Minibinder mutations against a DUF4258 protein

The target was a DUF4258 domain-containing protein from Nitrososphaerota incertae sedis.

Target sequence: MPVRKIRIILTNHCKARAVERYVTTQDISKIISNPVQTIYDEERQNYKSFGKAEKPPYPEQPYLVAIHNKINTSVRVITVMWTDKGGLKIIGFNKI

Starting binder sequence: MELSPSDAEVIVYEAFLELMMEARREGRSRGEAEAAARRLVEELGDSPADERLYREFEEYLRRYW

Here is the predicted structure of the unmutated complex.
């Protein structure tokens, strides 16, 4: 087994949002495993990660954002959303 | 499934983010975006966590809008 296998757990809220927003488990796995940037949300004590999708369901919003706990052997994802560069800035990302 | 207090804060935060992103995409003014965020805080009640979130978005609006 690979030493760095990350187990991804989706909350019920995240599952509902993923269905509503056409986010696949592959989309989520990709950004948790290899995000463009991960930042820490001090106020809510969790992490925010983003990546660019190859085939985004909304072409003008090609970035997927996940809000999740610390990346370790088990990562709990609370929600996911599609956004654009302006939205990434609102969220606090700077490696756009 | 379980909904922790920190999950609830994330869900409220998500709602504010969506309001701000929508306002920006639709070309709304900073004041219109601020008013929408304040109405959301009022709908959620006047908890200290919600007021801290609103102040966080006020800072973002000032810096990046």
């Amino acid at each position: 087994m690979p030493v760095r296998k990350i187990r991804i757990i989706l909350t019920n809220h995240c599952k509902a949002r993923a269905v509503e927003r056409y986010v696949t488990t592959q989309d989520i796995s990709k950004i948790i495993s290899n995000p463009v940037q991960t930042i820490y949300d001090e106020e809510r004590q969790n992490y925010k990660s983003f990546g660019k999708a190859e085939k985004p369901p909304y072409p003008e919003q090609p970035y997927l954002v996940a809000i999740h706990n610390k990346i370790n052997t088990s990562v709990r994802v609370i929600t996911v959303m599609w956004t654009d560069k302006g939205g990434l800035k609102i969220i606090g990302f700077n490696k756009i | 499934m379980e909904l922790s207090p920190s999950d609830a804060e994330v869900i409220v935060y998500e709602a504010f983010l969506e309001l701000m992103m929508e306002a920006r995409r639709e070309g709304r003014s900073r004041g219109e975006a601020e008013a929408a965020a304040r109405r959301l805080v009022e709908e959620l009640g006047d908890s200290p966590a919600d007021e801290r979130l609103y102040r966080e978005f006020e800072e973002y609006l000032r810096r990046y809008w």

All structures and binding outcomes here were computed, not measured.

1. The first step combined Y13E, E14Y and R25E. Binder Y13 had packed against target R44, K48 and I67, hydrogen-bonding to K48. E14 had paired with target R17 and R21 and hydrogen-bonded to its H13 and T79, while R25 grazed target Q61. Predicted recognition was far poorer than in the starting design. No reliable pose emerged, plausibly because two well-connected side chains went at once.

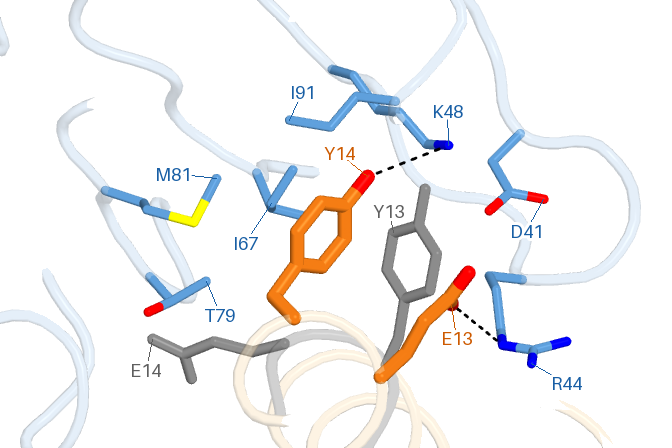
E14Y and Y13E near target R44, K48 and T79, with old side chains gray, new ones orange and target residues blue. Only one of the repeated predictions is pictured each time, with dashes for its possible hydrogen bonds; the text follows the consensus of the predictions, so the two can differ.

2. D7V, E9W and E18G replaced binder acids that had met target R76, R44 and R21, respectively. The set was predicted to be strongly affinity-reducing. The binder could not be placed with confidence; lost charge pairing and a helix-loosening glycine were possible causes.

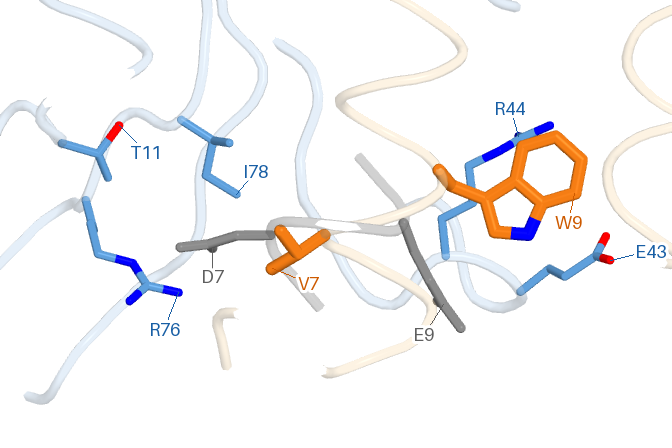
E9W and D7V near target R44, R76 and I78.

3. M21H and E56K altered a methionine lying on target T83, G87 and I91 and a glutamate paired with target R44. In the model, they seemed to hurt binding badly. The histidine hydrogen-bonded to target T83, but the pose shifted and binder Y13 lost its hold on target R44 and K48. The lysine may have been repelled by that basic patch.

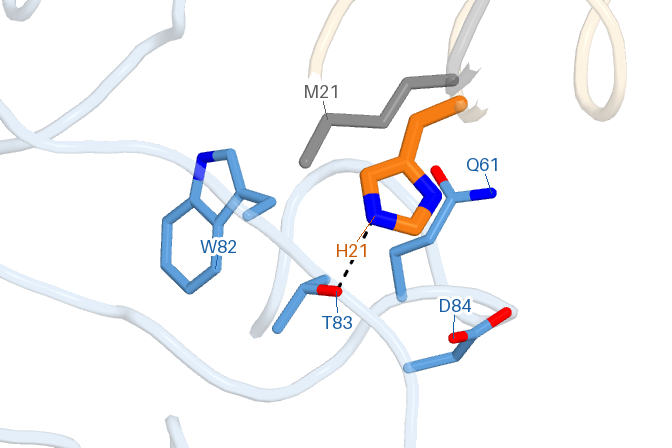
M21H near target Q61 and T83, with the old binder laid onto the new pose.

4. E9L, E14Q and E18R removed binder glutamates facing target arginines: R44 for the first, R17 and R21 for the second, and R21 for the third. The trio was a heavy loser for predicted binding. No dependable pose resulted, perhaps because this basic surface needed some opposing charge.

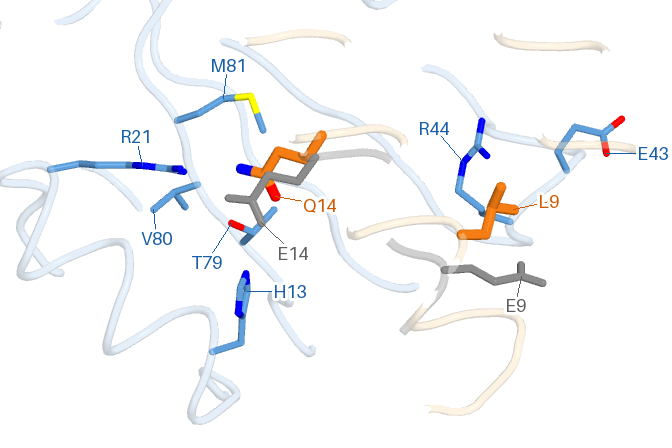
E14Q and E9L near target H13, R21 and R44, with the variant laid onto the earlier design's pose.

5. M21L was paired with R52Y, where the binder's arginine had only brushed target E43. Modelled recognition was poorer than in the current lead, still the starting design. The tyrosine packed against target E43, but the leucine kept only target G87, suggesting that it lacked methionine's reach to T83 and I91.

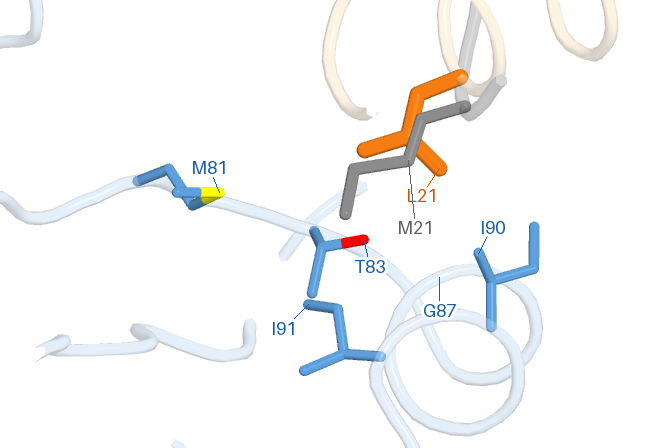
M21L near target T83, G87 and I91.

6. Y13M and R25K changed the binder tyrosine on target R44, K48 and I67 and the arginine skimming target Q61. The pair was computed to be affinity-reducing. Neither replacement held a steady contact, and the missing ring and hydroxyl were the likelier cause.

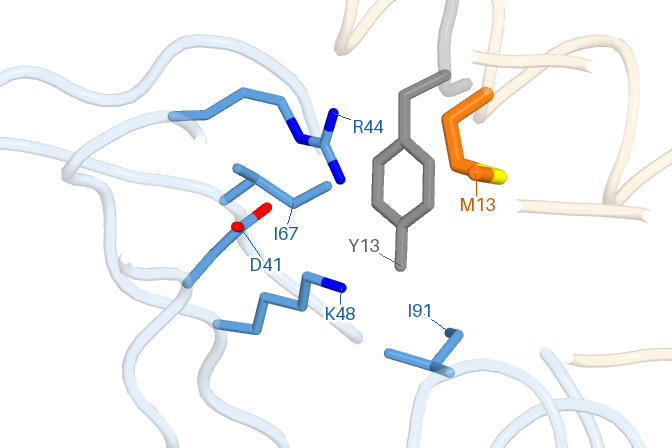
Y13M near target R44, K48 and I67.

7. E18M exchanged a glutamate salt-bridged to target R21, and A23L enlarged a binder residue with no stable target contact. Together they seemed to help predicted binding, and this variant became the current lead. The methionine packed against target R21 and M81, while the leucine stayed clear of the target. Nonpolar packing along the arginine's stem may have outweighed the salt bridge, although an indirect effect of A23L could not be excluded.

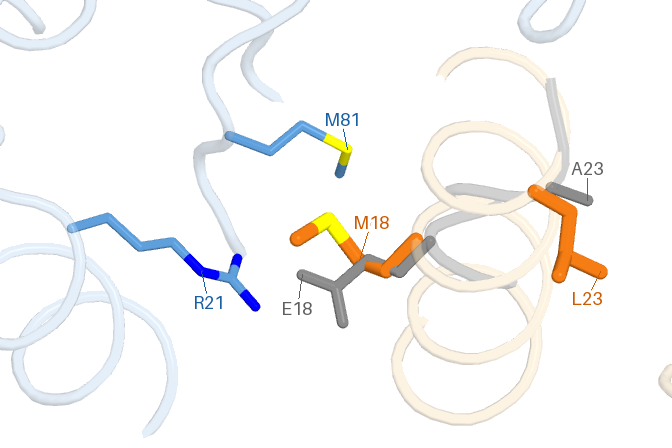
E18M and A23L, with target R21 and M81.

8. V10T, M20L and R24H came next. Binder V10 had rested on target I67 and I78; M20 and R24 had grazed target I90, and R24 also G86. The combination was a winner for modelled binding and was carried forward as the current lead. Threonine, shaped much like valine, kept the packing and added a hydrogen bond to target N46. The histidine settled on target I90, the leucine remained peripheral, and binder M21 picked up target M81 and I91. Any of these could have contributed.

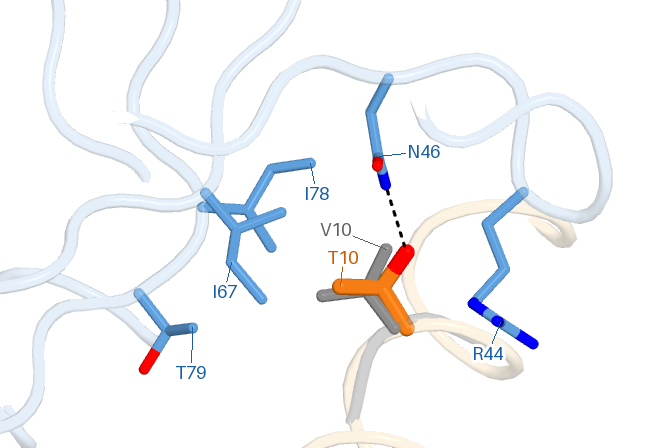
V10T near target N46, I67 and I78.

9. D7Y removed the salt bridge to target R76, while E2Y and Y64I changed binder residues without lasting contacts. Predicted recognition roughly equalled that of the current lead, which was retained. Binder Y7 packed against target T11 and I78, Y2 made a backbone hydrogen bond to target R76, and I64 reached target I90. These gains may have offset the lost charge pair.

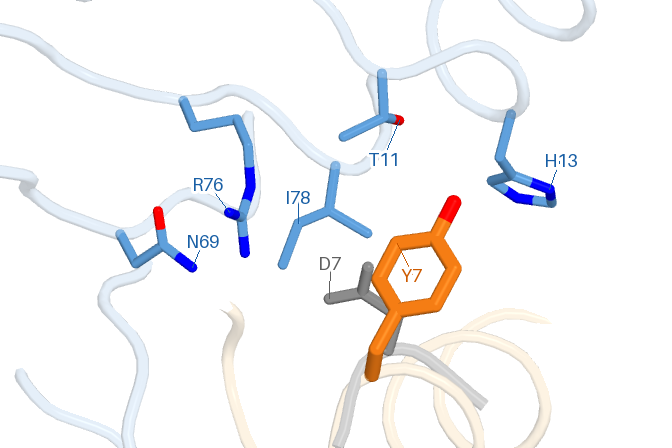
D7Y near target T11, R76 and I78.

10. Y13E and L53I replaced the tyrosine spanning target R44, K48 and I67 and a leucine at the edge of target R44. The model classed them as affinity-reducing. Both new side chains packed against target R44, and the glutamate formed salt bridges with R44 and K48. However, it lost target I67 and lay near the acidic D41, so charge pairing apparently could not substitute for the ring.

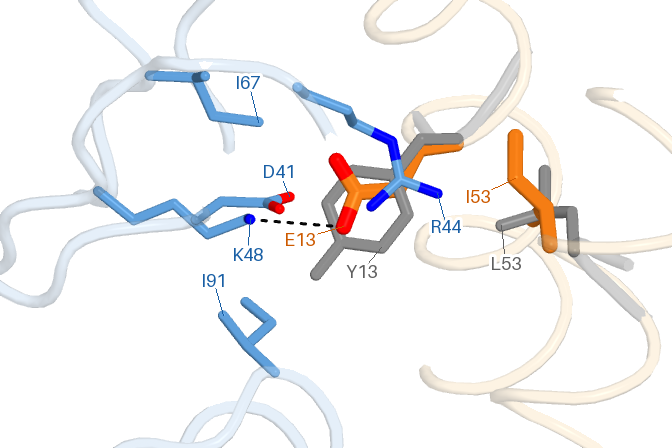
Y13E and L53I near target D41, R44 and K48.

11. D7S, I11P and E56K changed binder residues that had engaged target R76, H13 and R44, respectively. They seemed to hurt computed binding severely. No trustworthy pose was found. Proline probably disrupted the binder's first helix, compounding the loss of charge pairs.

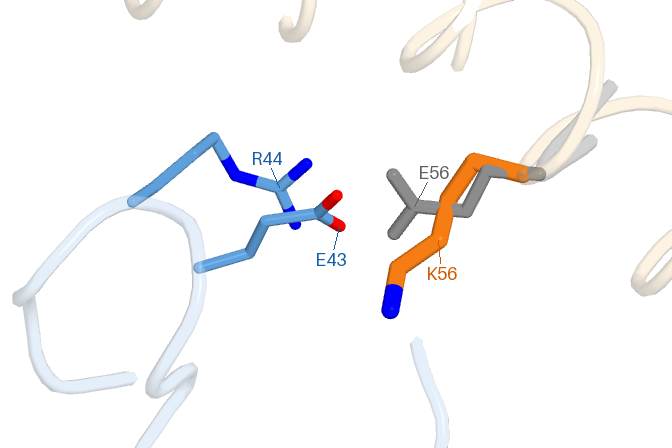
E56K near target E43 and R44.

12. Y13E, at the tyrosine on target R44, K48 and I67, was tried with E56R, at a glutamate paired with target R44 and close to D41. The pair was a loser by a wide margin for predicted binding. The new glutamate bridged to target R44 and K48; the arginine bridged to target D41 and E43 but crowded R44 and K48. Binder L17 and M21 lost target M81 and I91, respectively, suggesting that the new salt bridges came at the expense of nonpolar packing.

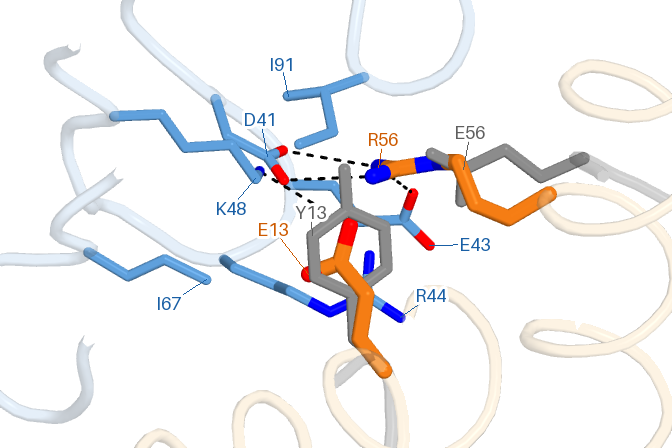
Y13E and E56R near target D41, E43, R44 and K48.

13. M18Q replaced the methionine on target R21 and M81, alongside E2D, at a binder position lacking steady contact, and L53Y, at the fringe of target R44. Recognition was predicted to be poorer than in the current lead. All the new side chains met the target only faintly. The polar glutamine's loss of packing was the most evident explanation.

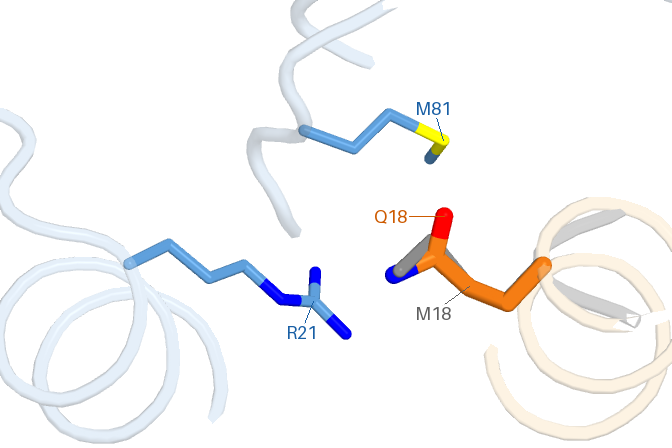
M18Q near target R21 and M81.

14. D7F, E9K and F57K altered binder residues that had paired with target R76, lain on R44 and grazed I90, respectively. The expected effect was affinity-reducing. Binder F7 packed against target H13 and I78, K9 stayed on target R44, and K57 made no steady contact. Since an aromatic at position 7 had been tolerated in step 9, the lysines were the likelier culprits.

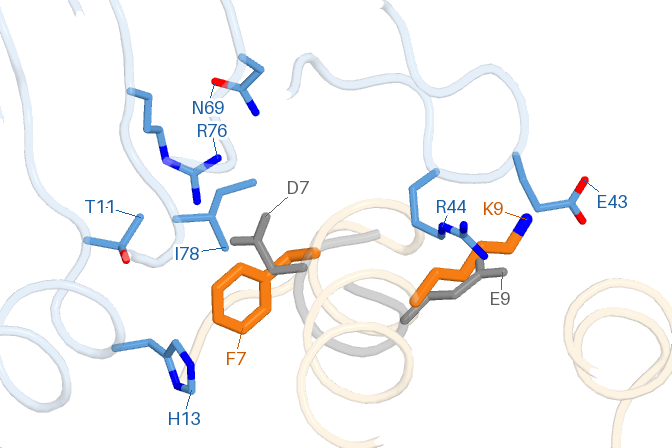
D7F and E9K near target H13, R44 and I78.

15. I11V and Y60F trimmed binder side chains on target H13 and beside target I90, while Y13E removed the ring from target R44, K48 and I67. They seemed to hurt modelled binding. The conservative replacements preserved their contacts, and the glutamate again traded target I67 for salt bridges near D41, making it the probable cause.

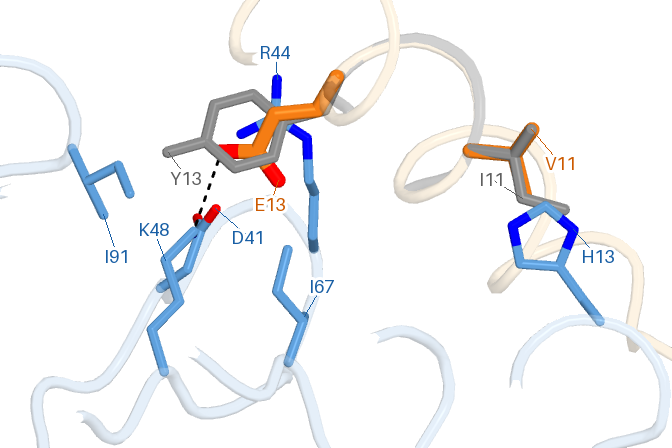
Y13E and I11V near target H13, D41, R44 and K48.

16. M1W changed a binder residue resting on target N12, E2D one without steady contact, and Y13W the tyrosine hydrogen-bonded to target K48. This set lost heavily in predicted binding. Neither terminal replacement held the target, and binder W13 kept only target R44. Aromatic character alone was apparently insufficient; tyrosine's size and hydroxyl may both have mattered.

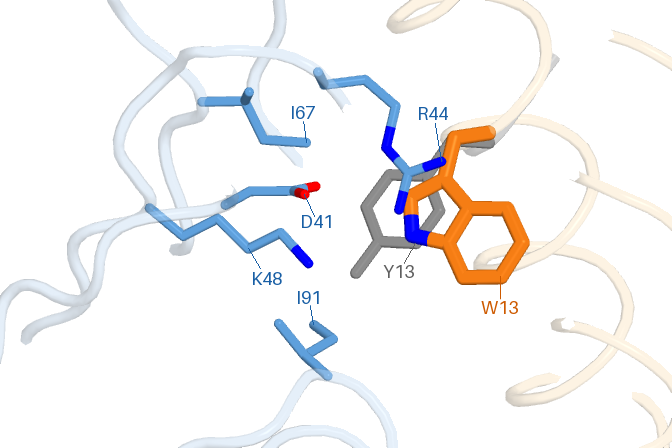
Y13W near target R44, K48 and I67.

17. D7E and E56Q modified the acids paired with target R76 and R44, and E2Y changed a binder residue with no firm contact. Computed recognition about matched that of the current lead, which stayed in place. Binder E7 kept the salt bridge and reached target I78, Q56 packed against target E43, and Y2 remained free. Position 56 thus appeared to tolerate losing its charge.

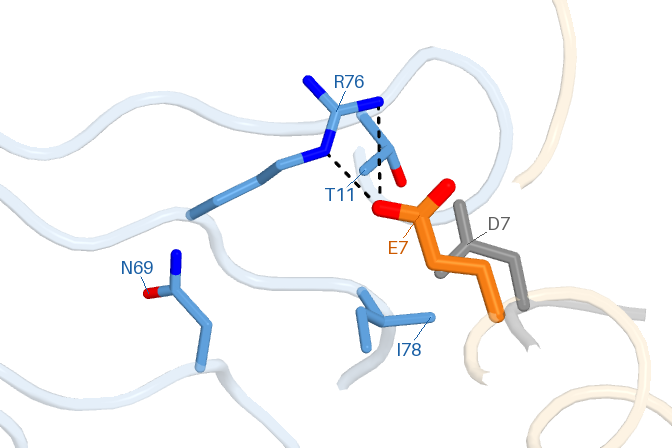
D7E near target R76 and I78.

18. T10F replaced the threonine on target N46, I67 and I78, Y13Q the tyrosine on target R44, K48 and I67, and Y64D a binder residue without stable contact. The set was predicted to be sharply affinity-reducing. Binder F10 lost the hydrogen bond to target N46, Q13 retained only target R44, and D64 touched target K89. Neither F10 nor Q13 held target I67, which probably weakened the centre of the interface.

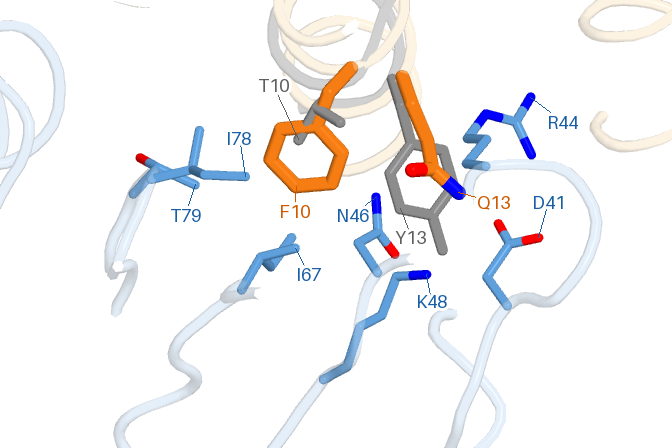
Y13Q and T10F near target R44, N46, I67 and I78.

The best design was the lead from step 8, carrying V10T, E18M, M20L, A23L and R24H. It had a confidently modelled interface and was predicted to bind far better than the starting design.

Final binder sequence: MELSPSDAETIVYEAFLMLLMELHREGRSRGEAEAAARRLVEELGDSPADERLYREFEEYLRRYW

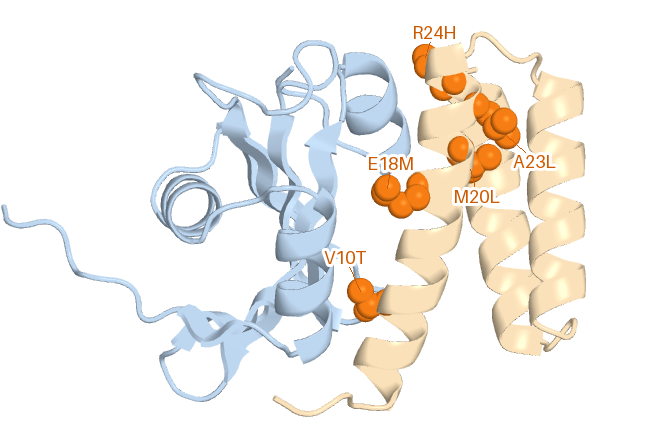
The final complex, with the target pale blue, the binder pale orange and side chains that differ from the start as orange spheres.

The predictions favored an interface carried by the binder's first helix, though mutations were always grouped, so individual preferences remained inferences. Position 13 called for tyrosine against target R44, K48 and I67, and position 10 for a small side chain such as threonine, reaching target N46, I67 and I78. Glutamate at 14 suited target H13, R21 and T79. Binder L17, M18 and M21 supplied nonpolar cover for target M81 and its neighbours, with histidine at 24 on target I90. Position 7 accepted an acid for target R76, or a tyrosine.

The predictions disfavored variants that replaced binder Y13, E14 or M21, put glycine or proline in the first helix, or placed positive charge at binder positions 9, 18 or 56, facing the target's arginines.